Student: The target is ribosomal subunit interface protein: MNVQIQTVHFDADSKLIDHVNKKIQKLNTFYDRIVSVDVFLKLDNIAHQIKDKIAEIKVRVPRQDLFVKHESKSFEESFDLAFDSLVAQIKKQKEKKFQ

The starting nanobody, numbered sequentially along its chain, is: QVQLVESGGGSVQAGGSLRLSCVASGDISSINTMGWFRQAPGKEREGVAALLTGDGKTYYADSVKGRFTVSLDNAKNTVYLQMNSLKPEDTALYYCAATNIQINDKIQKALFQYWGQGTQVTVSA

Folding the sequences together gives this model.
Amino acid sequence: MNVQIQTVHFDADSKLIDHVNKKIQKLNTFYDRIVSVDVFLKLDNIAHQIKDKIAEIKVRVPRQDLFVKHESKSFEESFDLAFDSLVAQIKKQKEKKFQ
Amino acid sequence: QVQLVESGGGSVQAGGSLRLSCVASGDISSINTMGWFRQAPGKEREGVAALLTGDGKTYYADSVKGRFTVSLDNAKNTVYLQMNSLKPEDTALYYCAATNIQINDKIQKALFQYWGQGTQVTVSA
């Protein structure tokens, strides 16, 4: 499983990156067909936005890509919410496969 | 856990060359990027060179392009930094570093999880 983490318009500290990386590594232990994971952490520079910290997660599995996005006042919160949505999507995919 | 041990540091006159080595041990199958950082007195630790262990793609800081070469010997689990045309500005403590994250452009310190103890490089005028 290949993991990339990109930051846009800000410099992340190692604590945030470690949190993200640890959660993504746990994903591989539950879902053994993941080819790659791209995490994008973006600071939105639009002056009127309160929820300006965006986390996007793109996961490549055989036959398709999964994509989730969340935004809040915190990168950790945005990532955690996006990660939870990703896990929900993966579980829903598995259920459809056995229908 | 991954352990990194650097060697090959020393003193050299400007225009000279040194080759740094870093031996990796432990759970190294999870490592996707290995690289070199350096820290001069009073400065922040900065990325110098890095290599993707899968396809061998390399990345360099602009200040060392054309002078430094990073390489990997998979059989020995050893990454090298060949430093040519050394300048006094290259004087620093050089650290080997590794991560499971595949970098795609910048050699960012925050992406690296494992660090060596450092080896001193001193370049006299």
């Amino acid at each position: 499983m290949n993991v990339q983490i990109q930051t846009v318009h800000f410099d992340a500290d190692s604590k945030l990156i470690d949190h993200v990386n640890k959660k993504i590594q746990k994903l591989n232990t539950f879902y053994d067909r993941i080819v790659s994971v791209d995490v994008f952490l973006k600071l939105d520079n639009i002056a009127h936005q309160i929820k300006d910290k965006i986390a996007e997660i793109k996961v490549r599995v055989p036959r398709q890509d999964l994509f989730v996005k969340h935004e809040s006042k915190s990168f950790e919160e945005s990532f955690d919410l996006a990660f939870d949505s990703l896990v929900a999507q993966i579980k829903k995919q598995k259920e459809k496969k056995f229908q | 856990q991954v352990q990194l041990v650097e060697s090959g540091g020393g003193s050299v006159q400007a225009g000279g060359s040194l080759r740094l080595s870093c031996v990796a041990s432990g759970d190294i199958s999870s490592i996707n990027t290995m690289g070199w950082f350096r820290q001069a007195p009073g400065k922040e630790r900065e990325g110098v060179a890095a290599l993707l262990t899968g396809d061998g793609k390399t990345y360099y800081a602009d200040s060392v392009k054309g002078r430094f070469t990073v390489s990997l010997d998979n059989a020995k689990n050893t990454v090298y930094l060949q430093m040519n045309s050394l300048k006094p500005e290259d004087t620093a403590l050089y650290y080997c570093a590794a991560t499971n994250i595949q970098i795609n452009d910048k050699i960012q310190k925050a992406l690296f999880q494992y660090w060596g103890q450092g080896t001193q490089v001193t370049v006299s005028a």

Tutor: Every structure and effect here is computed, not measured, and comes from comparing how favorable the predicted interfaces look.

Student: What does A110G do in the first round?

Tutor: Predicted affinity decreases. In the binder's CDR3, Ala110 rests against Ser14 on a target helix. With glycine, the complex cannot be placed reliably, so it is unclear whether the lost methyl group or a floppier backbone is responsible. The starting design remains the incumbent.

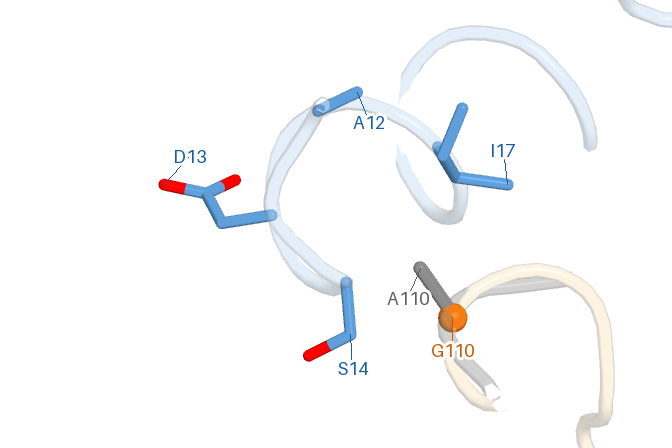
A110G, overlaid on the earlier design's pose near target Ala12, Asp13, Ser14 and Ile17, with the old side chain gray, the new one orange and target residues blue. Throughout, dashed lines are the polar contacts of just the one model drawn; some don't hold up in repeat predictions, and the text doesn't count them.

Student: And Q102H, in the same loop?

Tutor: It is predicted to be tolerated, with no real gain, so Gln102 stays. Both residues make a backbone-to-backbone hydrogen bond with Val3 on a target strand. That bond uses no side-chain atoms, which may explain why the swap matters so little.

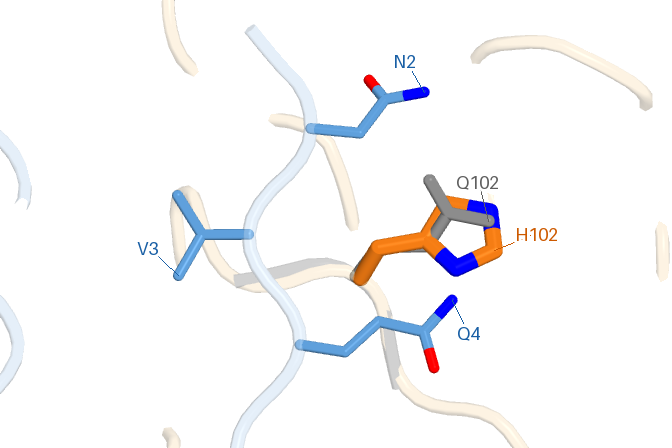
Q102H beside target Asn2, Val3 and Gln4.

Student: How does L111F fare?

Tutor: Predicted affinity increases, and this becomes the incumbent. The binder's Leu111 lies against Ile17 of the target helix. Phenylalanine keeps that contact and also reaches Ile5 and Thr7 on the target strand. Its broader ring seems to cover a largely nonpolar patch between helix and strand that leucine only partly spans.

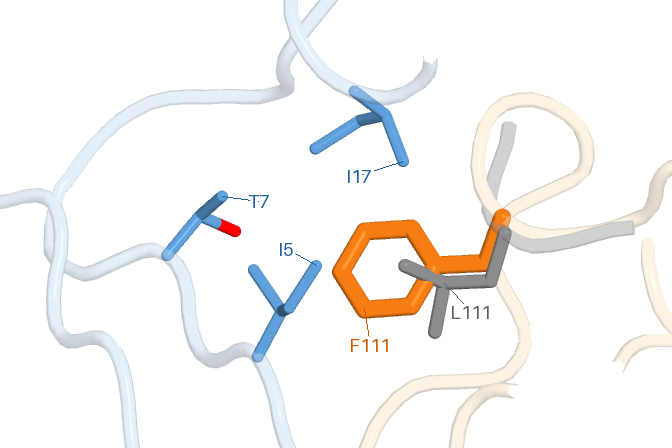
L111F with target Ile5, Thr7 and Ile17.

Student: What about N104S on top of that?

Tutor: The change is predicted to be advantageous and is carried forward. In CDR3, Asn104 touches target Gln6 and hydrogen-bonds to it. Serine preserves the bond and sits against target Gln4. Farther along, the binder's Lys106 and Gln108 gain hydrogen bonds to the backbone of target Phe10 and Ala12, respectively. A shorter side chain may let the loop settle closer.

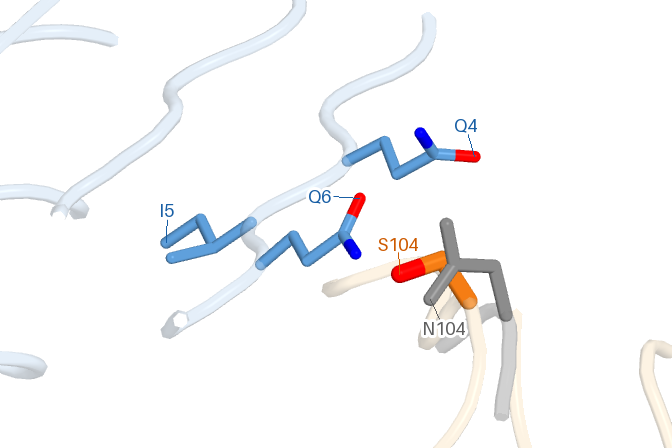
N104S alongside target Gln4, Ile5 and Gln6.

Student: What happens with A110G in this new background?

Tutor: Predicted affinity decreases sharply, and the incumbent stands. Ala110 now nestles against target Asp13 and Ser14, whereas glycine only grazes the target's Ala12, Asp13, Ser14 and Ile17. The binder's Gln102 also loses its packing against target Gln4. The methyl group probably helps seat the loop, with effects beyond its immediate neighbors.

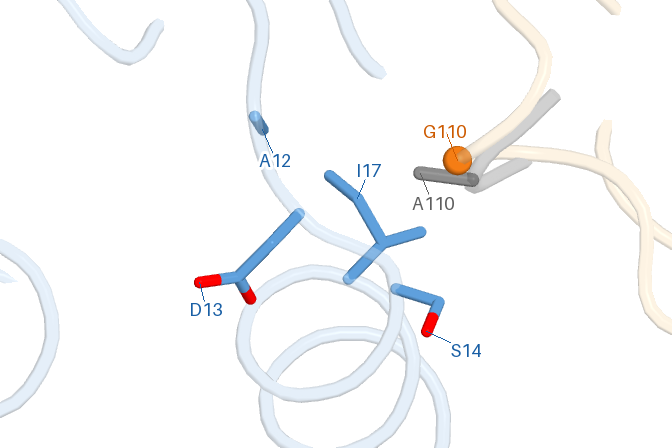
A110G near target Ala12, Asp13, Ser14 and Ile17.

Student: What comes of N100H?

Tutor: It is predicted to be severely damaging and is dropped. Early in CDR3, Asn100 hydrogen-bonds to Asn21 on the target helix, while histidine finds no lasting contact. Histidine can form hydrogen bonds too, but its bulkier ring presumably cannot present a donor or acceptor where the small amide does.

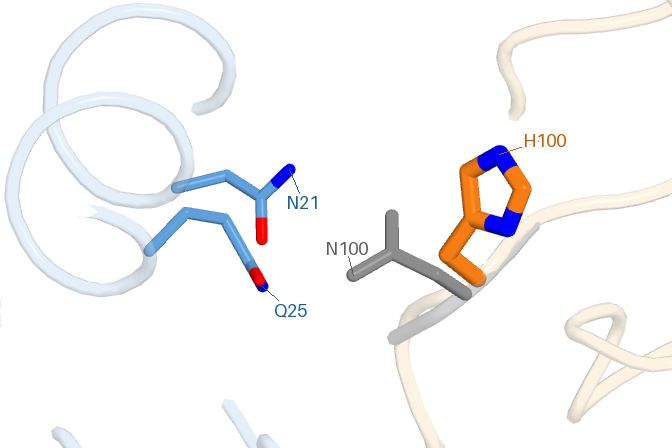
N100H with target Asn21 and Gln25.

Student: And I103R?

Tutor: There is a large decrease in predicted affinity, so Ile103 stays. This CDR3 residue only brushes target Gln4, and the arginine variant has no dependable modelled arrangement. The contacts don't explain the loss. Isoleucine might support the loop's shape, but that is conjecture.

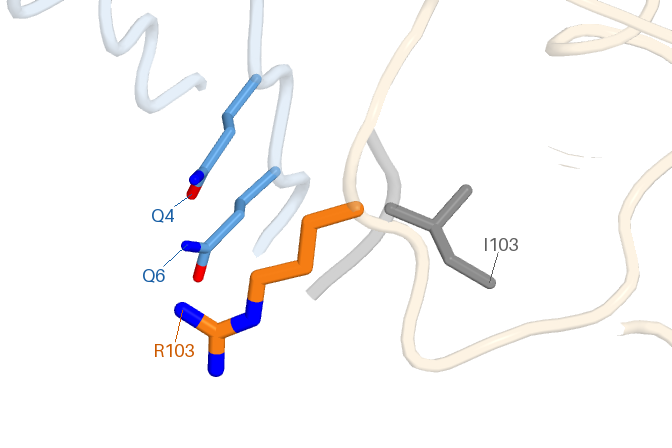
I103R near target Gln4 and Gln6.

Student: How does Q108R turn out?

Tutor: Predicted affinity decreases, and the change is set aside. The binder's Gln108 hydrogen-bonds to target Thr7 and to the backbone of Ala12. Arginine merely skims Thr7. The binder's Lys106 also loses its bond to the target's Phe10 backbone and its salt bridge with Asp11, and Ala110 comes away from target Asp13. Nearby acidic residues are apparently not enough to make a longer, positive side chain fit.

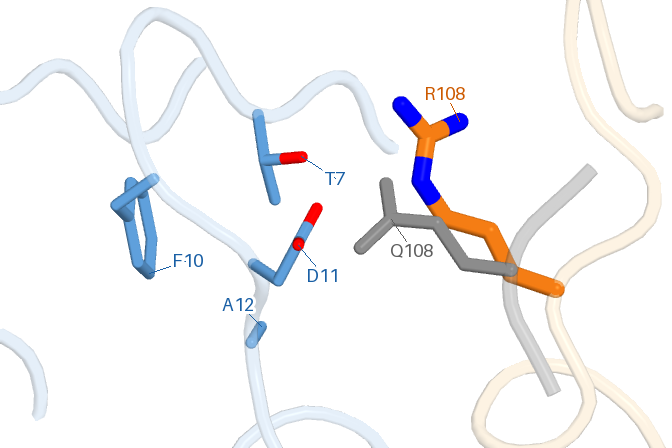
Q108R with target Thr7, Phe10, Asp11 and Ala12.

Student: What about Q108L?

Tutor: Leucine is predicted to be highly damaging, so Gln108 remains. No trustworthy pose emerges, but a hydrocarbon side chain cannot reproduce an amide's hydrogen bonds. Together with arginine, this suggests that the position needs both glutamine's length and its polar tip.

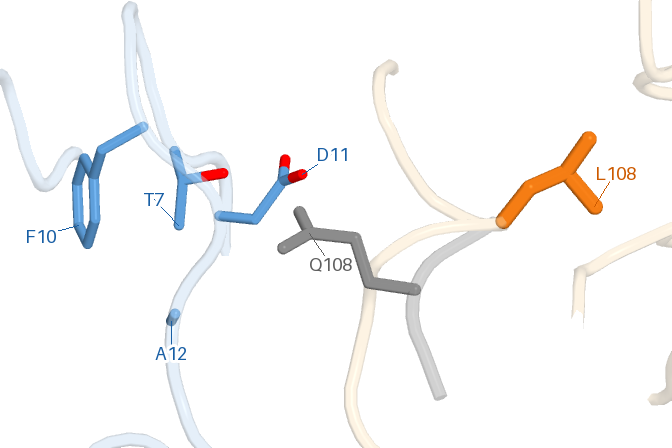
Q108L, overlaid on the earlier design's pose, with target Thr7, Phe10, Asp11 and Ala12.

Student: What is the effect of A110V?

Tutor: Predicted affinity decreases steeply, and the incumbent holds. Valine still meets target Ser14 but trades Asp13 for Ile17. Meanwhile, the binder's Lys106 loses its links to target Phe10 and Asp11, and Gln108 loses its bond to target Thr7. The branched side chain may lever the loop out of place. Glycine seems too small here and valine too large.

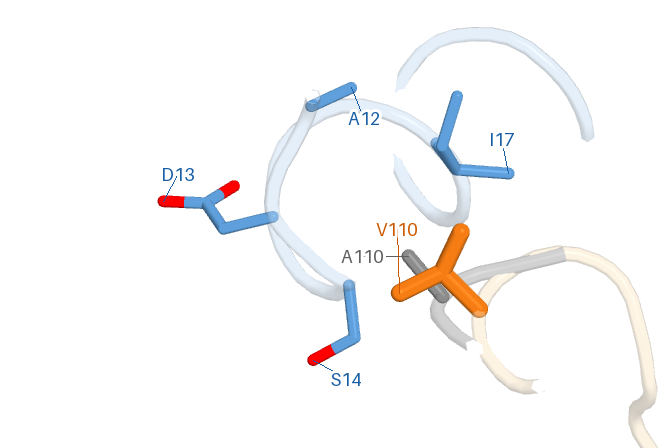
A110V near target Ala12, Asp13, Ser14 and Ile17.

Student: And N100R?

Tutor: This is predicted to be strongly damaging and is not kept. The binder's hydrogen bond to target Asn21 disappears, leaving arginine with only a glancing contact at target Val3. As with histidine, a larger polar group seems unable to match asparagine's geometry.

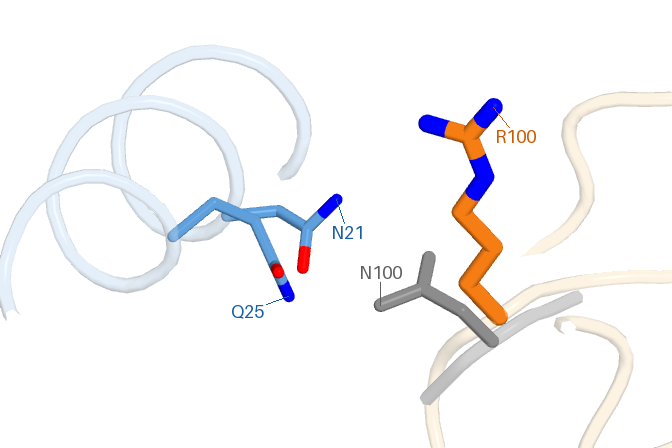
N100R with target Asn21 and Gln25.

Student: What does S104A do?

Tutor: Predicted affinity increases, giving a new incumbent. Alanine gives up serine's hydrogen bond to target Gln6 and fits against both Gln4 and Gln6. The binder's Asp105 now hydrogen-bonds to Gln6, and Gln102 gains a backbone-to-backbone bond with target Ile5. A small methyl group plausibly lets CDR3 pair more fully with the target strand, so that giving up a hydrogen bond can pay off through the neighbors.

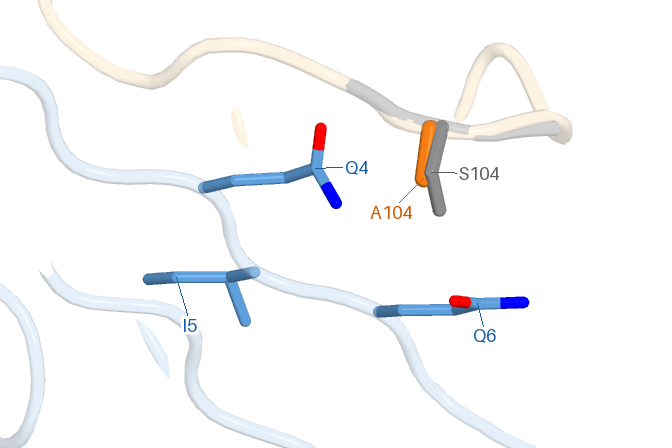
S104A alongside target Gln4, Ile5 and Gln6.

Student: What about I28T, in CDR1?

Tutor: Predicted affinity is essentially unchanged, and Ile28 is retained. Neither residue makes persistent contact with the target, which probably explains why replacing a hydrophobic side chain with a polar one has so little effect.

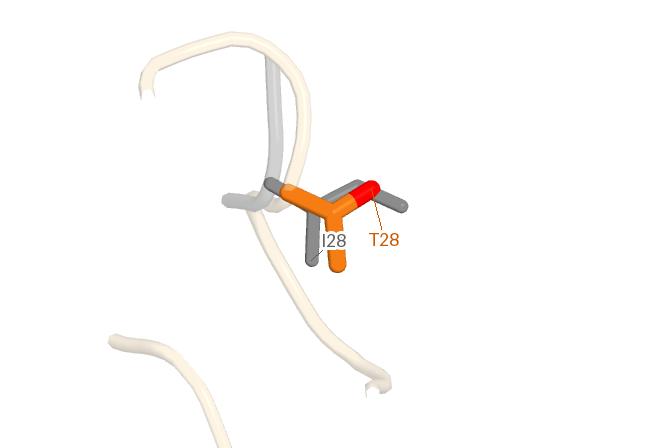
I28T, with no target residue close enough to draw.

Student: How does F111W fare?

Tutor: It is predicted to be very damaging, so Phe111 stays. Phenylalanine fits against target Ile5, Thr7 and Ile17, but tryptophan yields no reliable pose. Its double ring may be too large for a space that leucine underfills, although no clash can be established from so uncertain a structure.

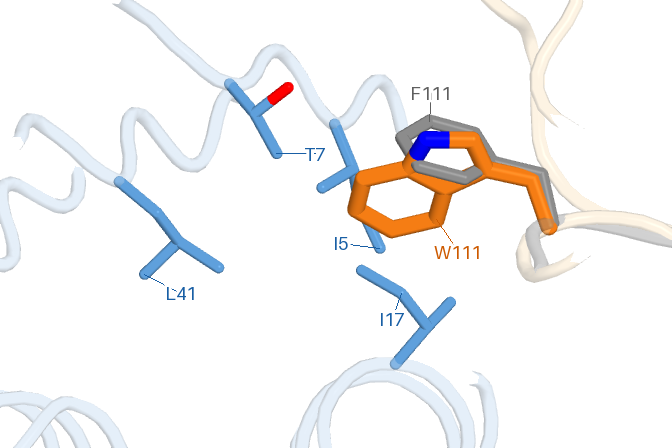
F111W, overlaid on the earlier design's pose, with target Ile5, Thr7, Ile17 and Leu41.

Student: And D55N, in CDR2?

Tutor: The change is predicted to be tolerated but brings no benefit, and the incumbent continues. Neither aspartate nor asparagine holds a contact with the target, so removing this charge seems to leave the interface undisturbed.

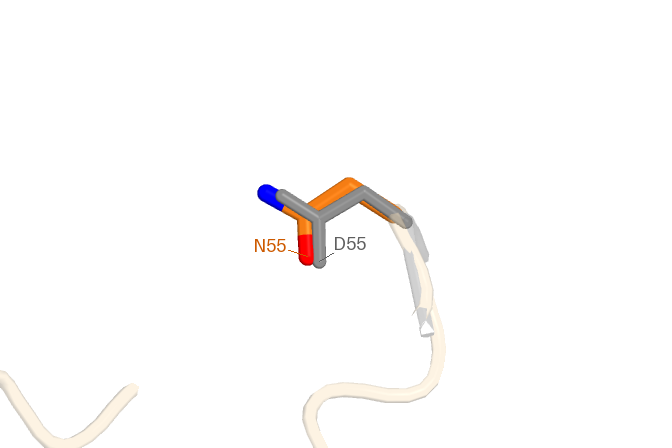
D55N, with no target residue near enough to show.

Student: What happens with A104Y?

Tutor: Predicted affinity decreases greatly, and Ala104 is kept. Tyrosine still lies against target Gln4 and Gln6, but its neighbors suffer. The binder's Gln102 loses its hydrogen bond to target Gln4 and its backbone pairing with Ile5, while Asp105 loses its bond to target Gln6. The ring probably holds the loop off the strand, consistent with the preference for alanine over serine and serine over asparagine.

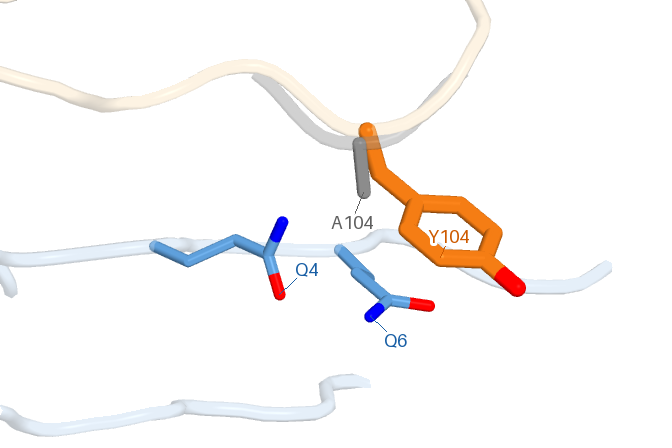
A104Y beside target Gln4 and Gln6.

Student: Which design comes out best overall?

Tutor: The incumbent carries N104A+L111F relative to the start, with position 104 reached by way of serine. Its predicted affinity is much higher than the starting design's, and its interface is modelled with confidence. Its sequence is: QVQLVESGGGSVQAGGSLRLSCVASGDISSINTMGWFRQAPGKEREGVAALLTGDGKTYYADSVKGRFTVSLDNAKNTVYLQMNSLKPEDTALYYCAATNIQIADKIQKAFFQYWGQGTQVTVSA

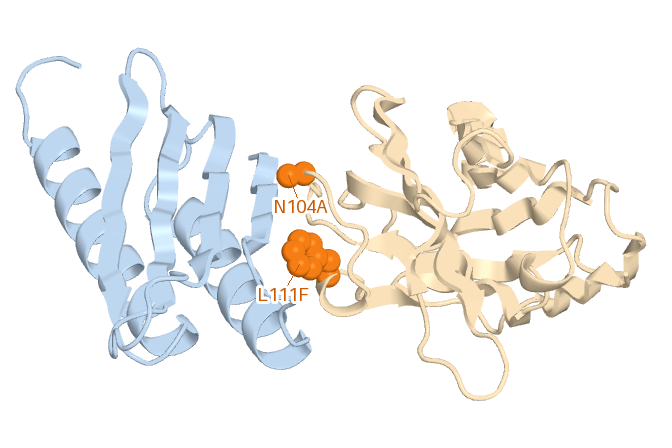
The whole final complex, with the target pale blue, the binder pale orange and side chains that differ from the start as orange spheres.

Student: So what does this target want from a binder?

Tutor: The predictions favor a CDR3 that runs closely along the target's first strand and reaches the adjoining loop and helix. On the strand, the binder's Gln102 pairs its backbone with target Val3 and Ile5, a small Ala104 fits against Gln4 and Gln6, and Asp105 hydrogen-bonds to Gln6. Toward the target loop, the binder's Lys106 bonds to Thr7 and the Phe10 backbone and forms a salt bridge with Asp11, while Gln108 links Thr7 and the Ala12 backbone.

At the helix, they favor a short amide at binder position 100 for target Asn21, and alanine at 110 against target Asp13 and Ser14. The binder's Ile101 meets target Ile5 and Asn21, and Phe111 supplies a single aromatic ring across target Ile5, Thr7 and Ile17. The roles of Ile101, Asp105 and Lys106 rest on modelled contacts alone, since none is varied.

The predictions argue against bulk at binder position 104, glycine or valine at 110, tryptophan at 111, histidine or arginine at 100, arginine at 103, and arginine or leucine at 108. The changes tried in CDR1 and CDR2 make little difference. What they favor is side chains sized to fit without disturbing their neighbors' hydrogen bonds.